A surface that mixes exposed hydrocarbon, free backbone groups and basic side chains poses an awkward problem: a binder must cover the greasy parts without stranding polar groups away from water. The largely helical site considered here, on an N-6 DNA methylase from Nocardioides, was such a surface, and the binder was an antibody Fv. All structures and binding outcomes described here were predicted by computation, not measured.

Target sequence, possibly a single domain: MADERERTEALATAYEDRLVAELPDERRTRGAFYTPPGLVDWILDRALTRGASRVLDPACGTGHFLVAAARRLGDVRAVHGSDLDPEAVRIARLRLQAEDPTVPAEEIAARVRVADGLTAWEGERFDAVVGNPPFLGQLKRRTAGQRGGL

Starting Fv: VH: QVQLVQSGAEVKKPGASVKVSCKASGYTIDDDPLNWVRQATGQGLEWMGGMLPPVDLEGYAQKFQGRVTMTTNTAISTAYMELSSLRSEDTAVYYCVRLGIGIVTAKFIQELGPWGQGTLVTVSS VL: QSVLTQPPSASGTPGQRVTISCSGSSSNIGRFGVSWYQQLPGTAPKLLIYSTIFRPSGVPDRFSGSKSGTSASLAIGGLQSEDEADYYCAASDIGSDEGAVFGGGTRLTVL

Predicted starting complex, target first:
């Protein structure tokens, strides 16, 4: 379980590294594609009300919010996501499978789809909708050596 | 009622610094992310930076890196943006903006607002 | 140069429908939702549309948003004289060091 988590997280990192490598040199920035872990926790503290059992990330990428939500809820069946990029969705599915190997892969695939998040979930209700918000994606954690000086 | 009230207009010389304040009422300044956006006269909107102090996050647009500092004083529910080494092209209206994050009927709302009323900073010799 | 491209102006007469476009790329509109802001003369911007299609409370349903691929649109139906304003689109961008990228704005004139 721990080894498989590490392997699938490495897939997410490699995917994100390829995205950075494909940018023009003048636009490359370290960490531009990562959601800061503190931001994920802050969003989930607000979005996951007591008793939440159906959570959606309609632009899930490689599944950072889905994995964090599944861990908090103790249930990979509680999280749902979509992304237009089939490679990102494949990685998100593998990461969720690593969280609970006992859940059939087809149940995870039904919950994490290659689709346009604006339309894929019409008619469905969710207890929370999460994801990387606009205006926050470029925030970074201050290092100890930079505290107060930045 | 959530409201952001900014400090008054300022006139500065090139090379000086300006510190704009943004006082929150109706919520605690650290409860939601806060952003700073500026608008030169007759021009579009430009994101400068943002912060979420409770989780020690901050970020600045590359063009302002090294010239901008954003801070808060939670005791008086006030945020500050300081821009140094001012140039004439820094003449603009500066806004503080809350990123409101909440849940309405199974929807997670992420929206800029309210905005402060804006602070005109004029840089001239 | 703004990262998102909007026409600099648009116009219509009362009662007409006007559409304002916002062109981006796969690094922004193609991946993320689009927000739209209205700025009346002498005021701060006000949110009209978030997550491409949703209206906050208090925004009339004659304002609607959509996107296709890397382009987004704001539609204003039943145009009224008070709709005369500047309109901005915004989105996140994976290749930018900015928290958001904005369009250059569209000045809507109601004739």
């Amino acid at each position: 379980m721990a080894d498989e988590r590490e392997r699938t997280e490495a897939l997410a990192t490699a995917y994100e590294d390829r995205l950075v490598a494909e940018l023009p040199d003048e636009r490359r920035t370290r960490g531009a594609f990562y959601t800061p872990p503190g931001l994920v926790d802050w969003i989930l503290d607000r979005a996951l009300t007591r008793g939440a059992s159906r959570v959606l990330d309609p632009a899930c990428g490689t599944g950072h919010f889905l994995v964090a939500a599944a861990r908090r809820l103790g249930d990979v069946r509680a999280v749902h996501g979509s992304d237009l990029d089939p490679e990102a969705v494949r990685i998100a599915r593998l990461r969720l499978q690593a969280e609970d190997p006992t859940v059939p892969a087809e149940e995870i695939a039904a919950r994490v789809r290659v689709a346009d998040g604006l339309t894929a979930w019409e008619g469905e209700r969710f207890d929370a909708v999460v994801g990387n918000p606009p205006f926050l994606g470029q925030l970074k954690r201050r290092t100890a050596g930079q505290r107060g000086g930045l | 009622q959530v409201q952001l009230v900014q400090s008054g207009a300022e006139v500065k010389k090139p090379g000086a610094s300006v510190k704009v304040s943004c006082k929150a009422s109706g919520y605690t300044i650290d409860d939601d992310p806060l952003n700073w956006v500026r608008q030169a006269t007759g021009q579009g909107l430009e994101w400068m930076g943002g912060m979420l102090p409770p989780v020690d996050l901050e970020g600045y647009a590359q063009k302002f890196q090294g010239r901008v500092t954003m801070t808060t004083n939670t005791a008086i529910s006030t945020a500050y943006m300081e821009l140094s080494s001012l140039r004439s092209e820094d003449t603009a209206v500066y806004y503080c903006v809350r990123l409101g994050i909440g849940i309405v009927t199974a929807k997670f709302i992420q929206e800029l607002g309210p905005w402060g009323q804006g602070t005109l900073v004029t840089v001239s010799s | 140069q703004s990262v998102l491209t909007q026409p600099p102006s648009a116009s219509g007469t009362p009662g007409q429908r006007v559409t304002i476009s916002c062109s981006g790329s796969s690094s922004n509109i193609g991946r993320f939702g689009v927000s739209w802001y209205q700025q009346l003369p002498g005021t701060a911007p006000k949110l009209l549309i978030y997550s491409t299609i949703f209206r906050p409370s208090g925004v009339p349903d004659r304002f609607s948003g959509s996107k296709s691929g890397t382009s987004a649109s704001l539609a204003i139906g039943g145009l009224q004289s008070e709709d005369e304003a500047d309109y901005y689109c915004a989105a996140s961008d994976i290749g930018s060091d900015e928290g958001a990228v904005f369009g250059g704005g569209t000045r809507l004139t109601v004739l």

Residues were numbered sequentially along each chain, not by an antibody scheme. At the outset, VH Pro33, Leu52, Val55 and Ile101 gathered around target Trp42, while both chains met target Phe135. Each round altered the best design so far, called the parent.

## Round 1: Two CDR-H3 positions

VH A106N/E111F outperformed the starting design in silico and became the parent. Ala106 had rested against target Phe126 and Asp127. In a shifted pose, Asn106 met target Leu56 and Phe126 and hydrogen-bonded to the Glu124 backbone, which a methyl side chain cannot do. VH Gln110 also gained a bond to the target Phe135 backbone, while VL lost touch with target Leu118. Position 111 made no stable contact before or after, but neither swap could be credited alone.

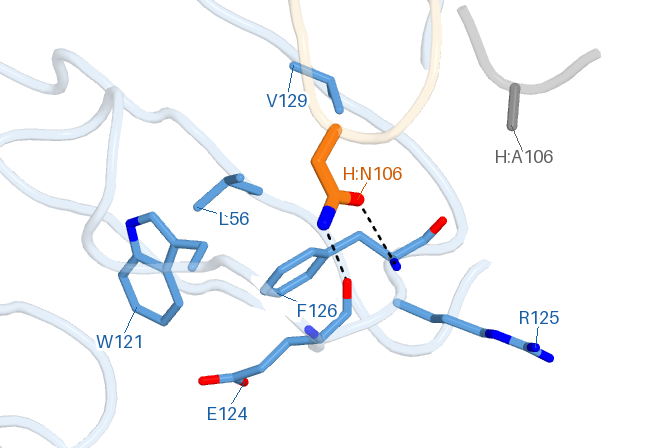
VH A106N near target Leu56, Glu124 and Phe126, with the old binder overlaid on the new pose (old side chain gray, new orange, target blue). Throughout, dashed lines are the polar contacts of just the one model drawn; a bond that most other predictions lack is treated as absent in the text.

## Round 2: A CDR-L3 hydroxyl

VL S92A had an essentially neutral predicted effect, and the parent stayed. Alanine preserved the serine's contact with target Pro134 but gave up its hydrogen bond to the Phe135 backbone. That bond apparently contributed little, perhaps because water could replace it.

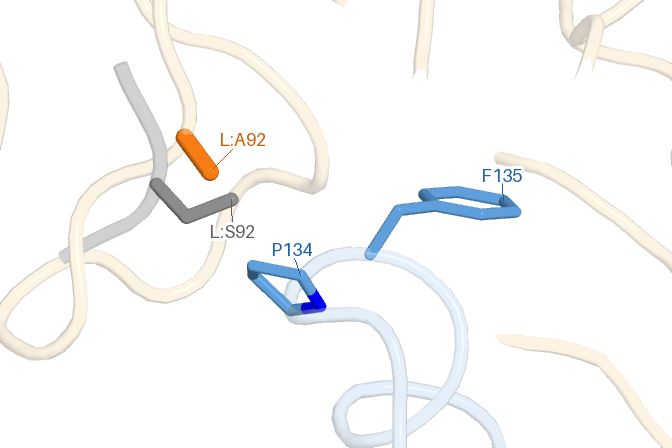
VL S92A beside target Pro134 and Phe135.

## Round 3: Both third loops

VH I101V with VL G95S/G99L underperformed in silico and was dropped. VH Ile101 had spanned target Trp42, Pro133 and Leu136, whereas the shorter valine met only Phe135. VL Ser95 lost the glycine's backbone bonds to target Arg27 and Arg30, although VL Leu99 gained packing against target Phe135 and Leu139. VH Pro33 and Leu99 also left target Leu136, so thinner cover of that hydrophobic patch was a plausible cause.

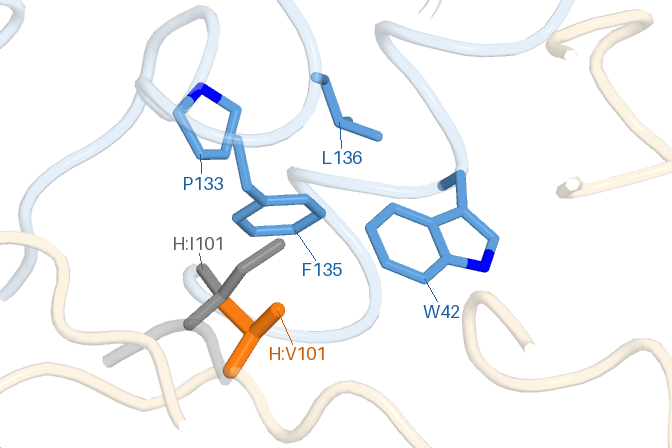
VH I101V among target Trp42, Pro133, Phe135 and Leu136.

## Round 4: An acid in CDR-H3

The predicted effect of VH I109V/Q110D with VL G95N was positive, and all three swaps were carried forward. Gln110 had engaged only target Phe135. Asp110 lay along Pro133, Pro134 and Phe135 and bonded to the backbone of both Phe135 and Leu136. A short carboxylate is well suited to free backbone NH groups near the start of a helix, which may explain the gain, though this swap was not isolated. VH Val109 merely grazed the target prolines, and Asn95 in CDR-L3 kept a backbone bond to target Arg27 but not Arg30.

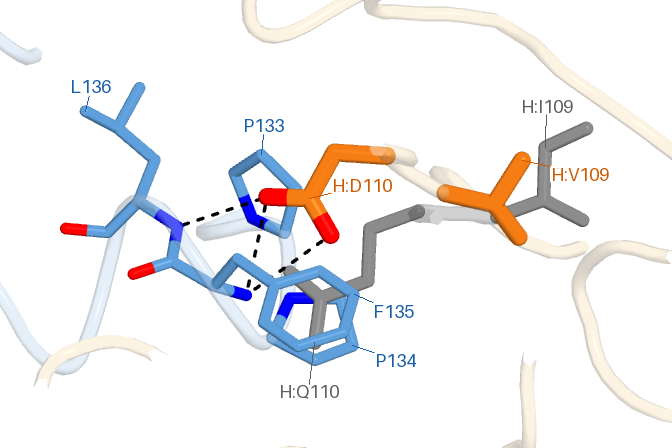
VH I109V/Q110D alongside target Pro133, Pro134, Phe135 and Leu136.

## Round 5: Across the VH loops

VH P33W/L52V/N106W, one swap in each CDR, underperformed severely in silico and was discarded. In the parent, Pro33 and Leu52 had leaned on target Trp42, and Asn106 on target Leu56. The variant could not be placed reliably, leaving no contacts to compare. Crowding by the bulky indoles or disruption around Trp42 was possible, but conjectural.

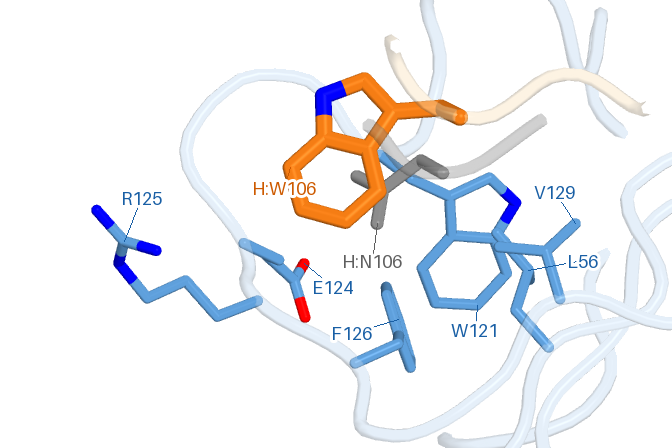
VH N106W with target Leu56, Trp121, Glu124 and Phe126.

## Round 6: CDR-H2 and CDR-L3

Combining VH L57I with VL S92N/E98R had a negative predicted effect, so the parent stood. The pose moved, and Ile57 retained target Leu39 and Leu139 while exchanging Lys140 for Pro36. VL Asn92 added a hydrogen bond to target Gln138, but VL Arg98 found no lasting partner, and bonds to target Arg27 and Arg46 disappeared elsewhere. Altered branching or added positive charge near a basic surface could have been responsible.

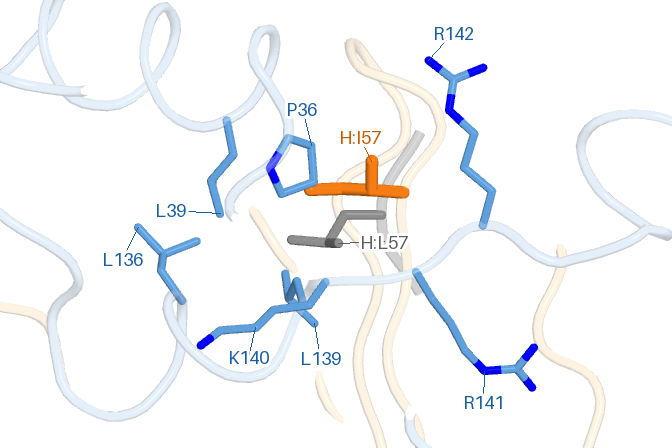
VH L57I amid target Pro36, Leu39, Leu139 and Lys140.

## Round 7: Two VH acids

VH D31Y/E58H, in CDR-H1 and CDR-H2, had a strongly negative predicted effect and was not kept. The backbone of Asp31 had hydrogen-bonded to target Arg46, whereas tyrosine simply lay against that arginine. Position 58 stayed marginal, brushing target Leu139 before and after. These modest changes hardly explained so large a drop, though removing two acids may have cost longer-range attraction to the arginine-rich site.

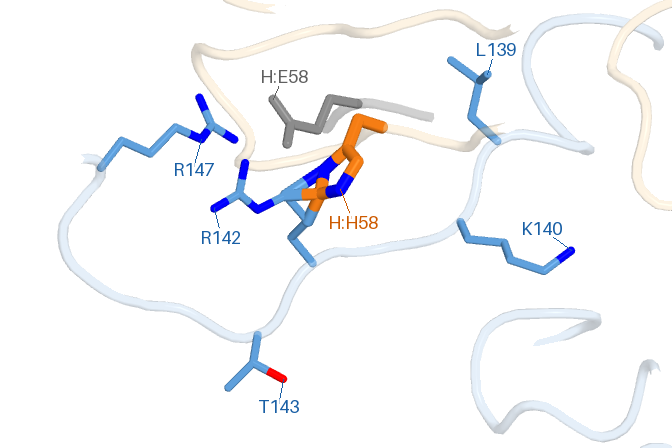
VH E58H near target Leu139, Thr143 and Arg147.

## Round 8: A phenol in CDR-H2

On its own, VH L57Y underperformed the parent in silico and was set aside. Tyrosine kept the leucine's contacts with target Leu39, Leu139 and Lys140, added Pro36, Leu136 and Arg141, and bonded to the Leu139 backbone. Touching more of the target thus brought no advantage. The rigid ring may have fitted this aliphatic patch less comfortably.

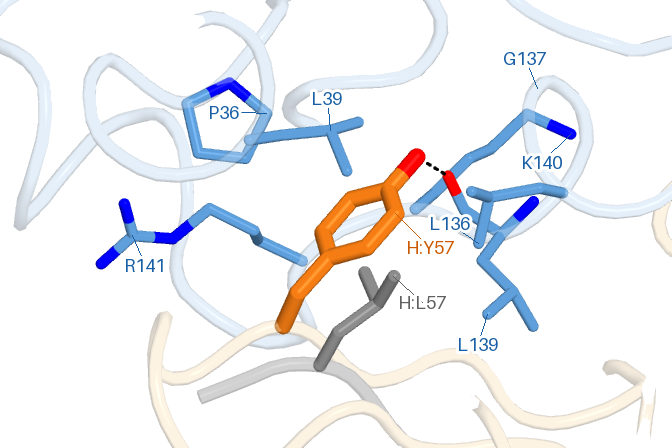
VH L57Y surrounded by target Pro36, Leu39, Leu136, Leu139, Lys140 and Arg141.

## Round 9: The base of CDR-L3

VL A90S roughly matched the parent in silico and was not adopted. Alanine had only skimmed target Phe135, and the more polar serine made no persistent contact. VH Asn35, Trp47 and Leu112 closed against Phe135 as VL Ser92 withdrew from it, a rearrangement with no evident net benefit.

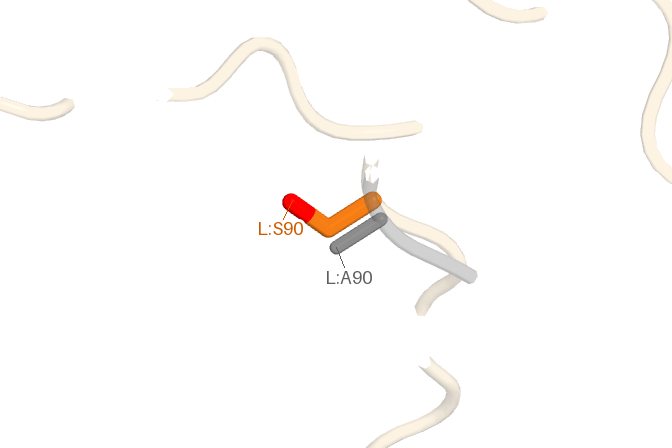
VL A90S, with no target residue close enough to be drawn.

## Round 10: A phenyl in CDR-H2

For VH L57F the predicted effect was negative, and leucine remained. Phenylalanine held the same target partners and added Pro36 and Arg141, while CDR-L3 lost backbone bonds to target Gln138 and Arg27. Since both aromatic swaps fell short, ring size or shape seemed a likelier problem than the tyrosine hydroxyl.

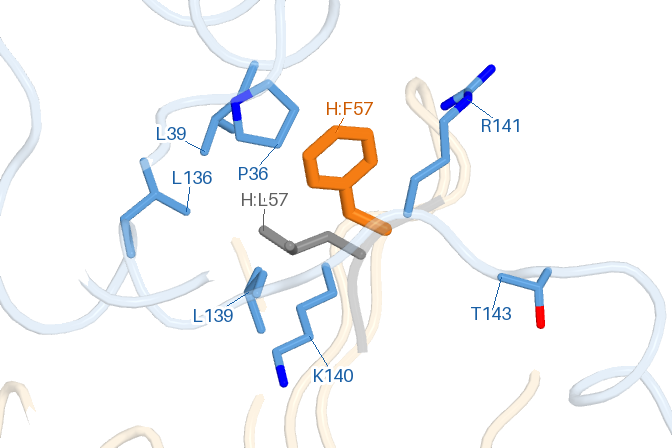
VH L57F with target Pro36, Leu39, Leu139, Lys140 and Arg141.

## Round 11: Larger side chains in three loops

VH M51W with VL S35M/D97W underperformed in silico, leaving the parent in place. Position 51 in CDR-H2 still only grazed target Leu139, and position 35 in CDR-L1 lost a faint contact with target Phe135. In CDR-L3, Trp97 reached target Arg27, Thr29 and Lys140, where aspartate had had no steady partner. The contacts did not account for the decline, though lost negative charge or crowding within the Fv might have.

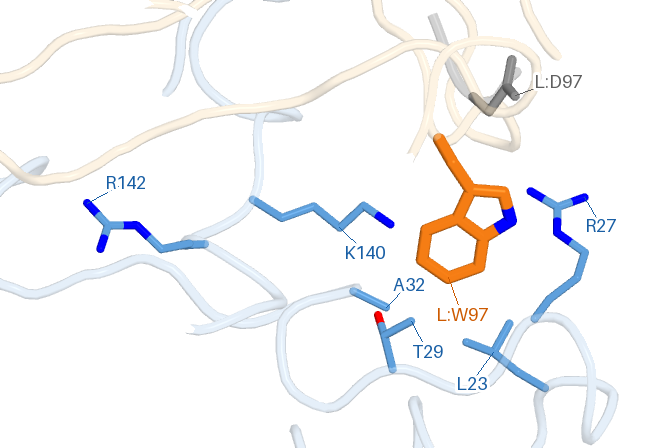
VL D97W near target Arg27, Thr29 and Lys140.

## Round 12: Ring to branched chain in CDR-H3

The single swap VH F108L outperformed the parent in silico and replaced it. Phenylalanine had touched target Ile43, Ala47 and Pro133, and leucine traded Ile43 for Arg46. Nearby, VH Asn106 left target Leu56, bonded to the Phe126 backbone and paired main chain to main chain with Val129, which VH Lys107 now also touched. The smaller side chain probably let the loop settle against this stretch of target backbone.

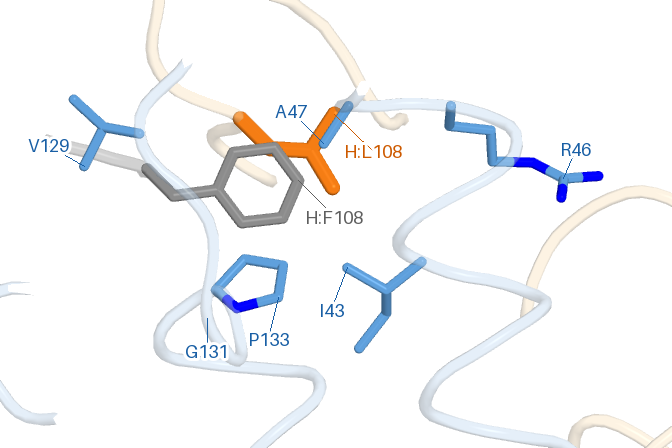
VH F108L among target Ile43, Arg46, Ala47, Val129 and Pro133.

## Round 13: One acid from each chain

VH E58I with VL D97S made little predicted difference, and the parent was retained. Both acids, in CDR-H2 and CDR-L3, had made only glancing contacts. Their replacements formed main-chain hydrogen bonds, Ile58 to target Thr143 and Ser97 to target Arg142. Neither charge seemed essential, which shifted suspicion in rounds 7 and 11 toward the incoming residues or the accompanying swaps.

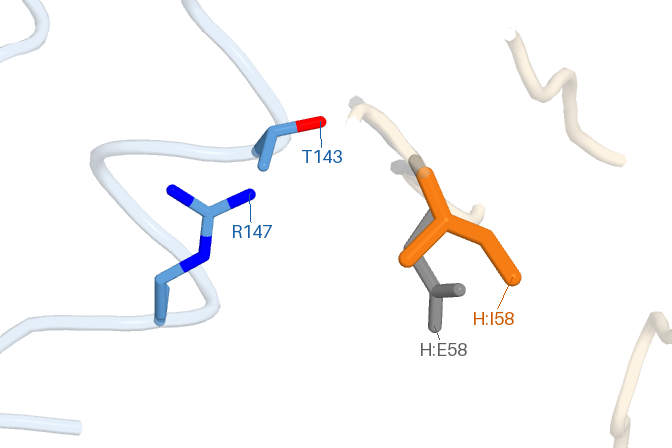
VH E58I beside target Thr143 and Arg147.

## Round 14: CDR-H2 and CDR-H3

A negative predicted effect followed VH L57A/N106Y, which was not carried forward. Ala57 reached target Leu139 but no longer Leu39 or Lys140. Tyr106 kept the main-chain pairing with target Val129 and lay against Asp127 and Ala128, but forfeited the bond to Phe126. Either the reduced hydrophobic cover or the missing amide could have been the cause.

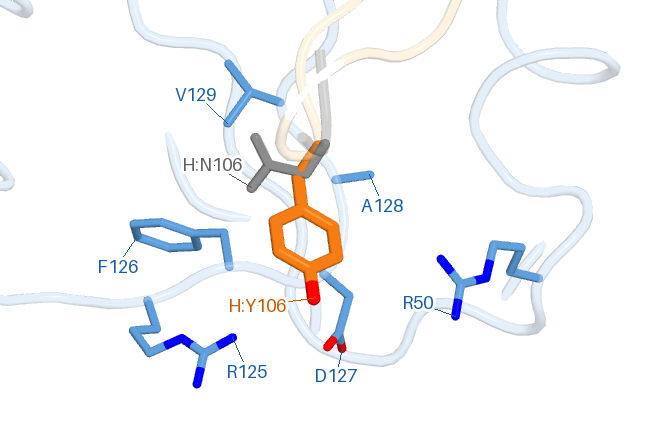
VH N106Y along target Phe126, Asp127, Ala128 and Val129.

## The resulting interface

The best design overall came from round 12 and carried VH A106N/F108L/I109V/Q110D/E111F with VL G95N. It far outperformed the starting Fv in silico, although its interface was modelled with only moderate confidence.

Final Fv: VH: QVQLVQSGAEVKKPGASVKVSCKASGYTIDDDPLNWVRQATGQGLEWMGGMLPPVDLEGYAQKFQGRVTMTTNTAISTAYMELSSLRSEDTAVYYCVRLGIGIVTNKLVDFLGPWGQGTLVTVSS VL: QSVLTQPPSASGTPGQRVTISCSGSSSNIGRFGVSWYQQLPGTAPKLLIYSTIFRPSGVPDRFSGSKSGTSASLAIGGLQSEDEADYYCAASDINSDEGAVFGGGTRLTVL

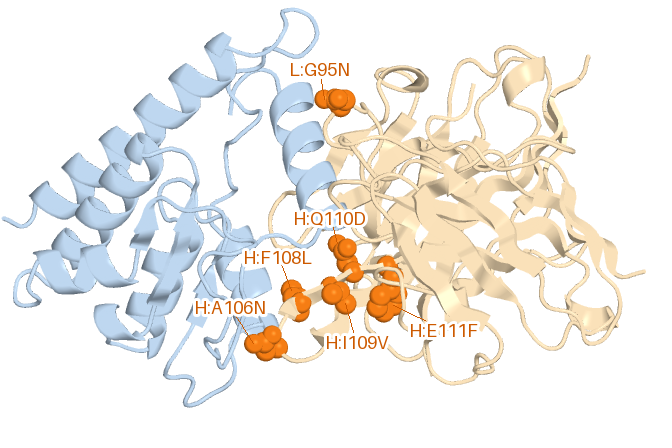
The whole final complex, with the target pale blue, the binder pale orange and side chains changed from the start as orange spheres.

The predictions favored hydrophobic cover of moderate bulk combined with hydrogen bonds to the target's backbone. VH Pro33, Leu52, Val55 and Ile101 enclosed target Trp42, while VH Leu99 and VL Ala100 covered target Phe135. The clearest preferences were for leucine over the aromatic residues tried at VH 57, against target Leu39 and Leu139, and at VH 108, against target Ala47 and Pro133. Short polar residues appeared to suit the backbone sites, with VH Asn106 at target Phe126 and Val129 and VH Asp110 at target Phe135 and Leu136, though both arrived with other swaps.

VL 90, 92 and 97 and VH 58 tolerated some changes without benefit. On the weaker evidence of combined swaps, the predictions argued against trimming VH Leu52, Leu57 or Ile101, and against placing large rings at VH 31, 33 or 106.